Q: The target is a DUF4254 domain-containing protein from Nocardia, with this sequence: MSWADFHARTDILHTVLDRVARSRLPLNPADPTLFEGLPELERLFGGVDGVLLALRARWQNHLDVKLEHALAQGKSVPQVVHELTAEQPALRAILDAFDTDRLYYRRPRARALAG

The starting binder is: DDLLDYYMDRFETELEHALEAARRSDDPDAAVREIMQSPGIRRVWRKMLRLLAEMARRGDEDARDALRRLPPDEPFEVSDVLAIEREFRRPRRR

Computed backbone of the complex, before any changes:
Amino acid sequence: MSWADFHARTDILHTVLDRVARSRLPLNPADPTLFEGLPELERLFGGVDGVLLALRARWQNHLDVKLEHALAQGKSVPQVVHELTAEQPALRAILDAFDTDRLYYRRPRARALAG
Amino acid sequence: DDLLDYYMDRFETELEHALEAARRSDDPDAAVREIMQSPGIRRVWRKMLRLLAEMARRGDEDARDALRRLPPDEPFEVSDVLAIEREFRRPRRR
Repeated sequence: MSWADFHARTDILHTVLDRVARSRLPLNPADPTLFEGLPELERLFGGVDGVLLALRARWQNHLDVKLEHALAQGKSVPQVVHELTAEQPALRAILDAFDTDRLYYRRPRARALAG
Repeated sequence: DDLLDYYMDRFETELEHALEAARRSDDPDAAVREIMQSPGIRRVWRKMLRLLAEMARRGDEDARDALRRLPPDEPFEVSDVLAIEREFRRPRRR
């Protein structure tokens, strides 16, 4: 993957999240406009499922970083999850809308951590 | 391809955290250095540099240009973090 492809992938992820941020909640998983007009999407991600997997990985990375610093800040796990949700509402919203439809594994990751 | 995305996103997240800490600190460079000296973050940064170097070695001119503008392995200060953030957010046609 080239450096230009990295930026193109990042641009697609940001575009999708921006569309989610402008959408009414709760999201409609059948809404075709979330992923329309992104010609590089198939090449860079292999389809919508690849985009969703990349967004899930982004959530996991943000949560992992915040948890690594949580003890130094005196924060509980539920507080960290709450803060990340408030900081990245579009990311949480799209993962909520699609996670229940796509997981082979029925346990929610964030809710298991939040306890 | 997902490997590069993982390391870049993880590192970008830590840069954001470091800049937040710097804004709250009376010694911003020390705050950044404390966060960025974590062994896990250093490992991610070194893997990212290695991946960019491989791209440059294969003739990727954008990767070579990025390597010239990125700070060395360490130490990180506020100016280093800002330079890295600029490269991650740079449009393709820079």

A: Every structure and binding effect here is computed, not measured.

Q: The first trial edits the binder with E14Q in helix 1, L52E in helix 3 and F88A in helix 5. The start has no reliable placement on the target, so their original contacts are unknown. True or false: variant and start are predicted to bind about equally?

A: False; the variant is predicted to bind worse. It has no reliable placement either, so contacts cannot explain why. The start remains the incumbent, the best design so far.

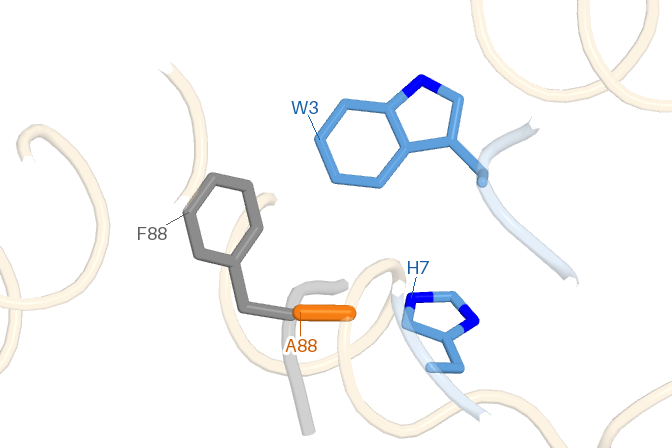
Binder edit F88A is shown with target W3 and H7, with the old side chain gray, the new one orange and target residues blue. These views use one predicted model apiece and draw its polar contacts as dashes; the text follows the consensus of the predictions, so the two can differ.

Q: Next come D9Y in helix 1, F88S, and the loop edits R90S and R92W, again with no known contacts. Is that a gain or a loss?

A: A predicted loss. The binder still finds no definite position, leaving the cause open.

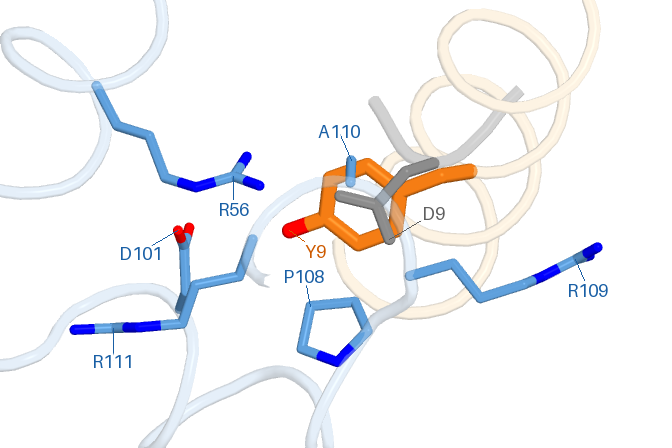
D9Y is shown with target R56, D101 and P108 through R111, with the binders overlaid.

Q: M55A shortens a helix 3 methionine whose partners are unknown. Would you keep it or drop it?

A: Drop it; modelled binding suffers. There is no trustworthy interface from which to read a reason.

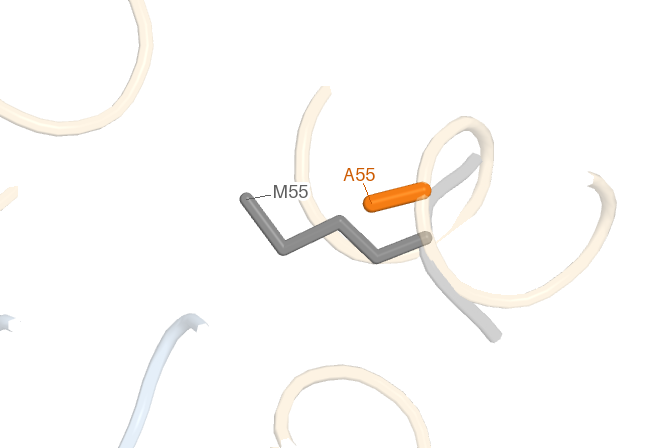
M55A is shown with the binders overlaid and no target residue close enough to draw.

Q: A21E puts an acid on helix 1, where the alanine has no established contact. Is binding expected to be stronger or weaker?

A: Stronger in the model, so this becomes the incumbent. The binder now has a defined position, but E21 makes no consistent contact, so the gain has no direct explanation.

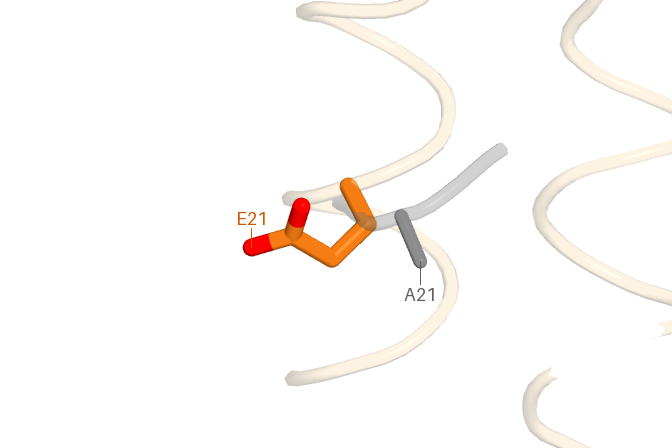
A21E is shown with no target residue close enough to draw.

Q: Take E14R with P91M. Binder E14 rests against target V65, near the like-charged E68, while loop residue P91 has no regular partner. Does the pair weaken or strengthen the association?

A: It greatly weakens the predicted association, and the placement becomes uncertain. Arginine near target E68 looks attractive on charge alone, so the contacts don't explain this, and neither edit is isolated.

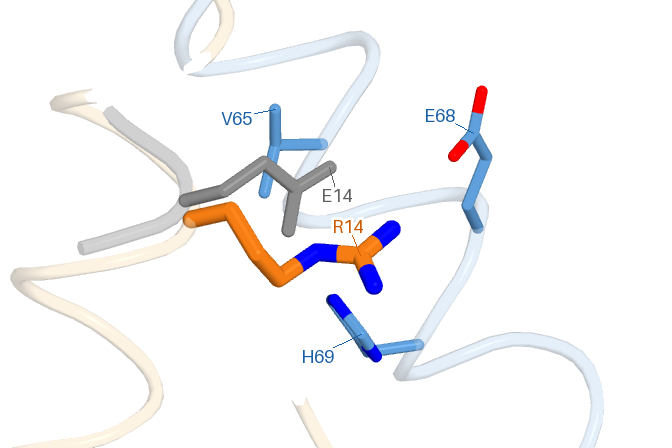
E14R is shown with target V65, E68 and H69, with the binders overlaid.

Q: Binder F88 lies against target W3. Is binding lower or higher after F88T?

A: Computed binding is lower, with no dependable pose. A small polar threonine probably cannot cover the tryptophan as a phenyl ring does.

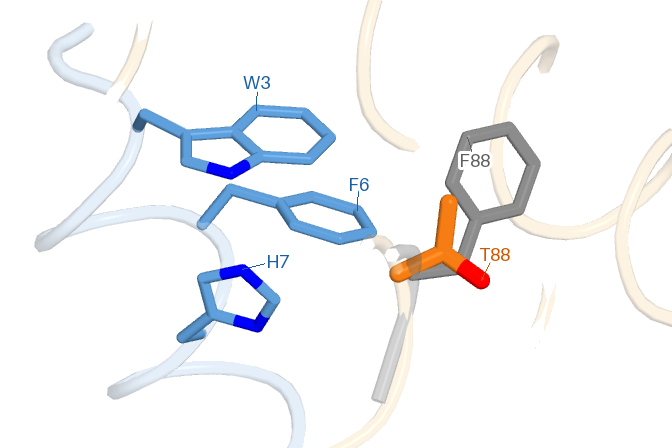
F88T is shown with target W3, F6 and H7.

Q: T13V alters a helix 1 threonine that touches target H62 and V65. True or false: variant and incumbent bind about equally in the model?

A: True, they are predicted to be about equal, and the incumbent stays. V13 keeps both contacts and reaches target N61. The two side chains have similar shapes, which suggests the hydroxyl matters little.

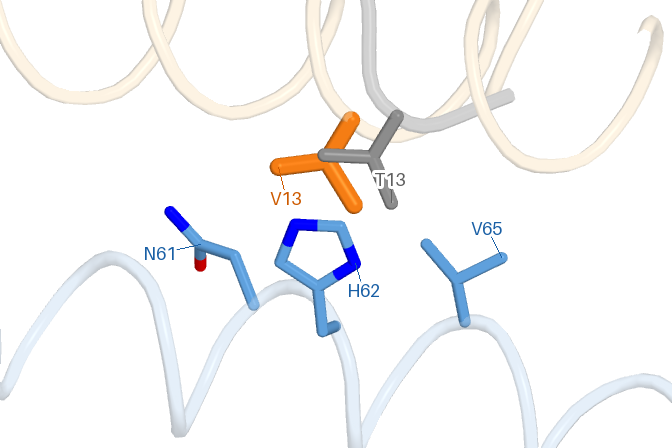
T13V is shown with target N61, H62 and V65.

Q: Now T13V comes with R10A. Binder R10, also in helix 1, touches target V65 and forms a salt bridge with E68. A gain or a loss?

A: A loss in predicted binding, and the pose is no longer clear. Since T13V alone is neutral, R10A is the likely cause, perhaps through the missing salt bridge and packing.

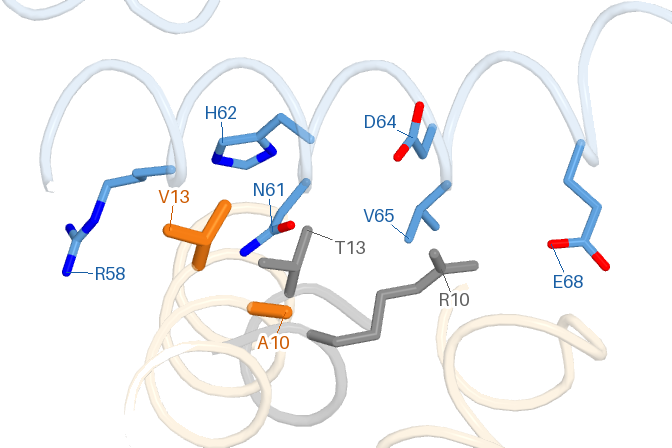
T13V and R10A are shown with target N61, H62, D64, V65 and E68.

Q: Consider D5V, I35Y, E87R and R90Y. Binder D5 in helix 1 pairs with target R9, and I35 in helix 2 has no lasting contact. Binder E87 in helix 5 has a backbone hydrogen bond to target H7, which binder R90 also touches. Keep or drop?

A: Drop them; expected binding falls. The variant has no reliable placement, and the blame cannot be divided among the edits.

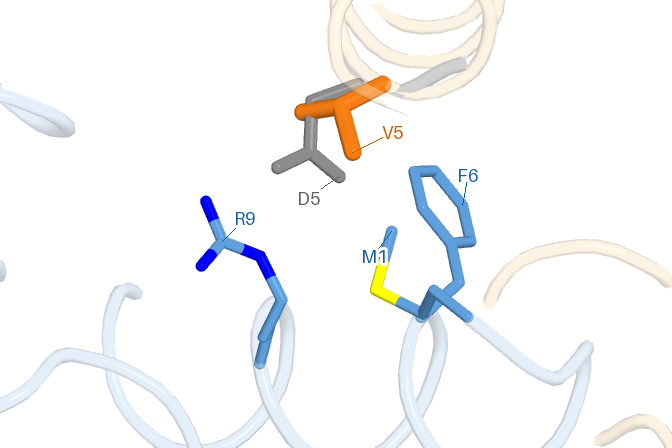
D5V is shown with target M1, F6 and R9.

Q: Another trial combines D5N, R10E, E12H and D62T. Binder D5 and R10 hold their salt bridges, E12 in helix 1 grazes target R58, and D62 in helix 4 meets target W3. Stronger or weaker?

A: Much weaker by prediction, with no settled pose. R10E may turn attraction to target E68 into repulsion, consistent with the R10A result, though the other edits could contribute.

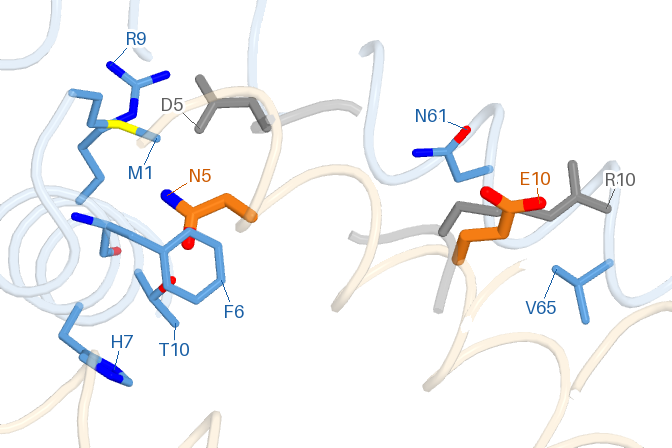
R10E and D5N are shown with target F6, R9, N61 and V65, with the binders overlaid.

Q: What about D5A, D9V, T13V and E34R? Binder D5 pairs with target R9, while binder D9 has a salt bridge to target R58 and a hydrogen bond to N61. Binder T13 touches target H62 and V65, and E34 in helix 2 has no steady partner. Does this weaken or strengthen the association?

A: It strengthens the modelled association, and all four edits carry forward. The pose shifts: A5 grazes target F6, V9 lies against target N61 and H62, V13 touches target V65, and R34 stays unengaged. Binder D2 takes over the bridge to target R9, binder A63 reaches target W3, and binder E16 nears the like-charged target E87. Binder L4 loses target M1, and binder M8 loses target W3 and F6. Nonpolar packing may suit this face better than the old charge pairs, but no single edit earns the credit.

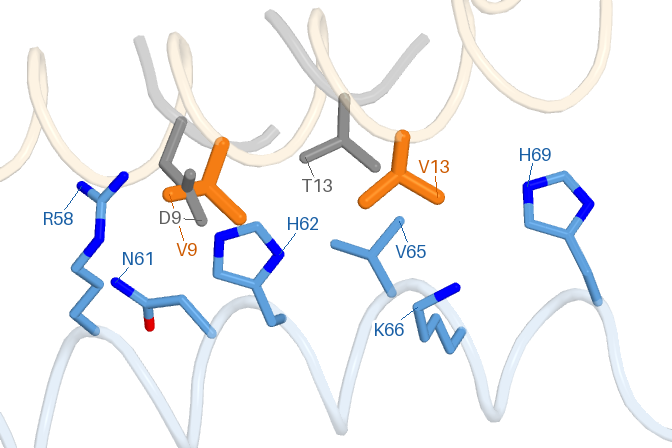
D9V and T13V are shown with target R58, N61, H62 and V65, with the binders overlaid.

Q: M8L, E14Y and H17Y all sit in helix 1. Binder M8 now lacks a regular contact, E14 hydrogen-bonds to target H69, and H17 touches target H69 and hydrogen-bonds to Q73. Is binding lower or higher afterward?

A: Predicted binding is higher, making this the incumbent. In another shifted pose, L8 nestles against target W3 and F6. Y14 touches target V65 and hydrogen-bonds to E68, while Y17 covers target V65, K66 and H69 and retains the bond to Q73. Binder R10 gains target N61 and D64, binder D2 loses its salt bridge, and binder L4 trades target W3 and F6 for M1. The tyrosines plausibly help by combining broad rings with polar tips, though their effect is not separated from the leucine's.

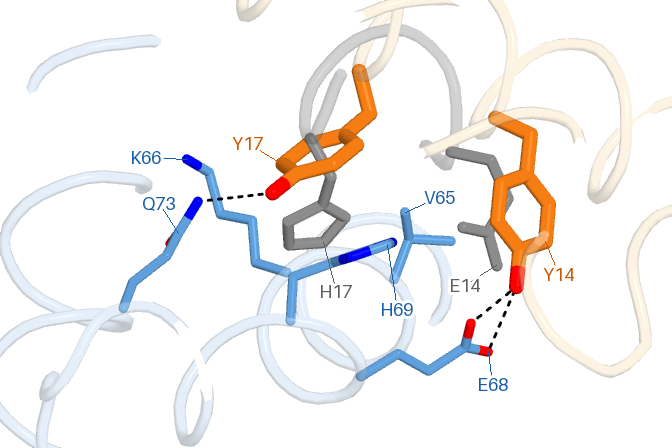
H17Y and E14Y are shown with target V65, K66, E68, H69 and Q73, with the binders overlaid.

Q: Next are R24F, R90H and R92Y. Binder R24 in helix 1 bridges to target E87, near the positive K66 and K75. In the binder's loop, R90 has a backbone hydrogen bond to target H7, and R92 touches target A4 and A8. A gain or a loss?

A: A computed loss. F24 and H90 hold no lasting contacts and Y92 only brushes target H14, although binder Y14 adds packing against target E68. The new rings seemingly fail to replace what the arginines supply.

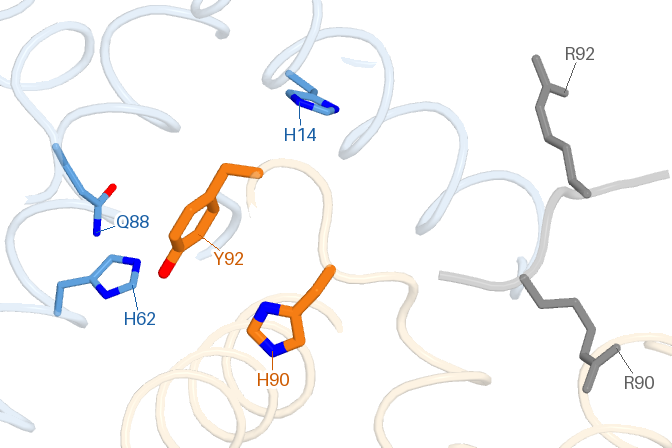
R92Y and R90H are shown with target H14, H62 and Q88, with the binders overlaid.

Q: Take L8M, Y14F, L52E and D60Y. Binder L8 touches target W3 and F6, and binder Y14 engages target V65 and E68. Binder L52 also meets target W3, whose backbone hydrogen-bonds with D60 in a binder loop. Keep or drop?

A: Drop them; predicted binding falls sharply and the placement becomes unreliable. Putting a charge beside the tryptophan with L52E is one plausible cause, and removing the Y14 hydroxyl is another, but neither is tested alone.

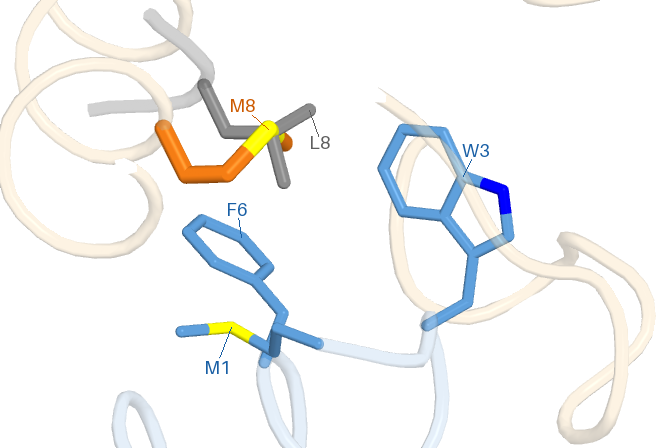
L8M is shown with target M1, W3 and F6.

Q: Now A63V in helix 4 and R89L in helix 5. Binder A63 only skims target W3, and R89 skims target H7 and H14. Stronger or weaker?

A: Stronger by prediction, and both edits join the incumbent. V63 sits against target W3, and L89 makes a backbone hydrogen bond to target H7. Binder E20 now touches target E87, while binder L4, M55 and D60 lose their links to target M1, S2 and the W3 backbone, respectively. Valine may fill space around the tryptophan, and leucine may help indirectly by repositioning the backbone; their shares are unknown.

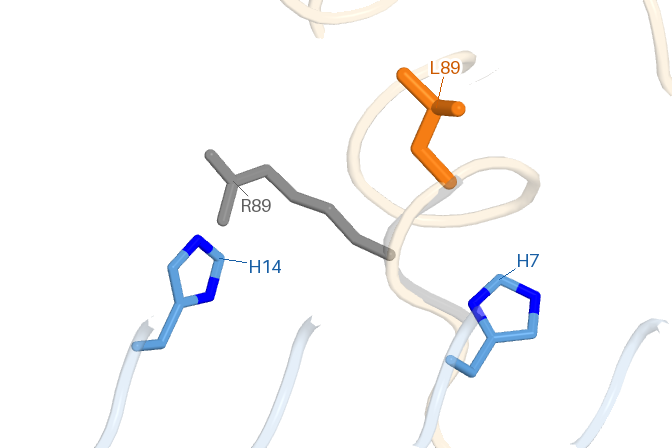
R89L is shown with target H7 and H14.

Q: Binder L4, in helix 1, now has no consistent partner. Is binding lower or higher after L4R?

A: Lower in the model. R4 just reaches target M1. Binder M55 and D60 regain their contacts and binder F88 meets target F6, but binder L89 loses its bond to target H7. These mixed changes give no clear explanation.

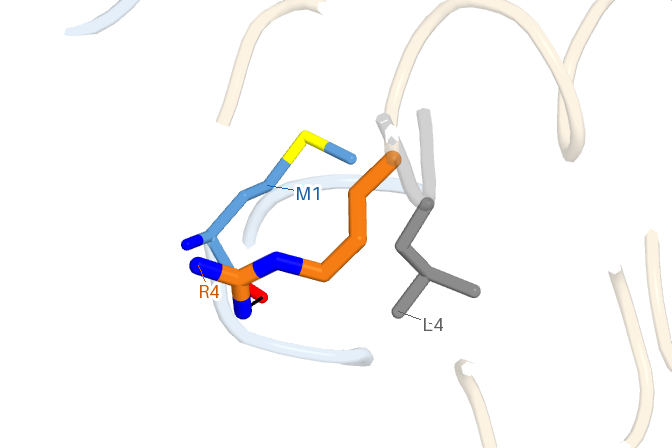
L4R is shown with target M1.

Q: Consider L8Y, E16L, L52V and D62L. Binder L8, L52 and D62 all touch target W3, with L8 also on target F6. Binder E16 in helix 1 rests against target H62 and hydrogen-bonds to it. Does this weaken or strengthen the association?

A: It greatly weakens the computed association, leaving no credible pose. Reshaping several side chains around target W3 may spoil the fit, and leucine cannot replace the hydrogen bond of E16. Any of the edits could be responsible.

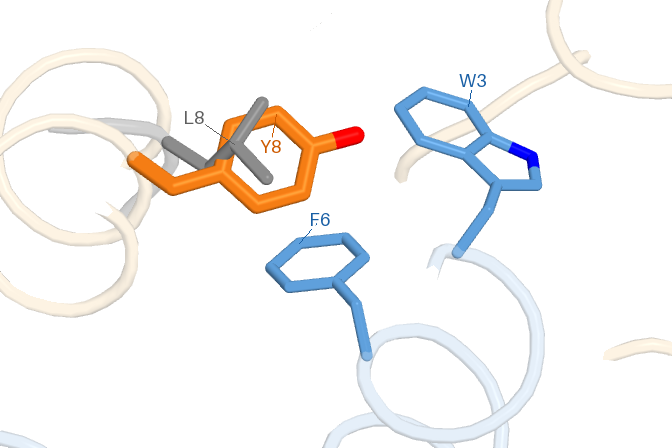
L8Y is shown with target W3 and F6.

Q: Which design is best overall?

A: The incumbent carrying D5A, M8L, D9V, T13V, E14Y, H17Y, A21E, E34R, A63V and R89L. It is predicted to bind far better than the start, with a confidently modelled interface. Its sequence is: DDLLAYYLVRFEVYLEYALEEARRSDDPDAAVRRIMQSPGIRRVWRKMLRLLAEMARRGDEDVRDALRRLPPDEPFEVSDVLAIEREFLRPRRR

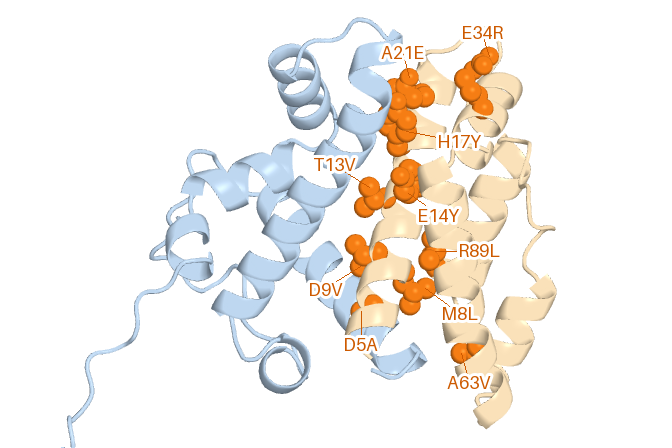
The final complex is shown with the target pale blue, the binder pale orange and side chains that differ from the start as orange spheres.

Q: What does this target want from a binder?

A: The predictions favor covering two patches. One is the target helix running from R58 to Q73, which binder helix 1 meets with compact nonpolar valines at 9 and 13 and tyrosines at 14 and 17 that both pack and hydrogen-bond. Polar partners surround them: binder R10 with target D64 and E68, binder E12 with target R58, binder E16 with target H62, binder E21 with target Q73, and, further along, binder R24 with target E83 and E87.

The other patch centres on target W3, held in a mostly hydrophobic pocket of binder L8, L52, D62, V63, A66 and F88. Nearby, binder positions 89 to 91 meet target H7 and H14.

The predictions argue most directly against removing the arginine at 10, replacing the ring at 88 with a small side chain, or adding arginine at 4. With less certainty, since those edits come in groups, they discourage charge at 52, reshaping much of the W3 pocket at once, and swapping the arginines at 24, 90 and 92 for rings. Not every salt bridge needs preserving, as predicted binding improves in a trial that gives up those at binder positions 5 and 9.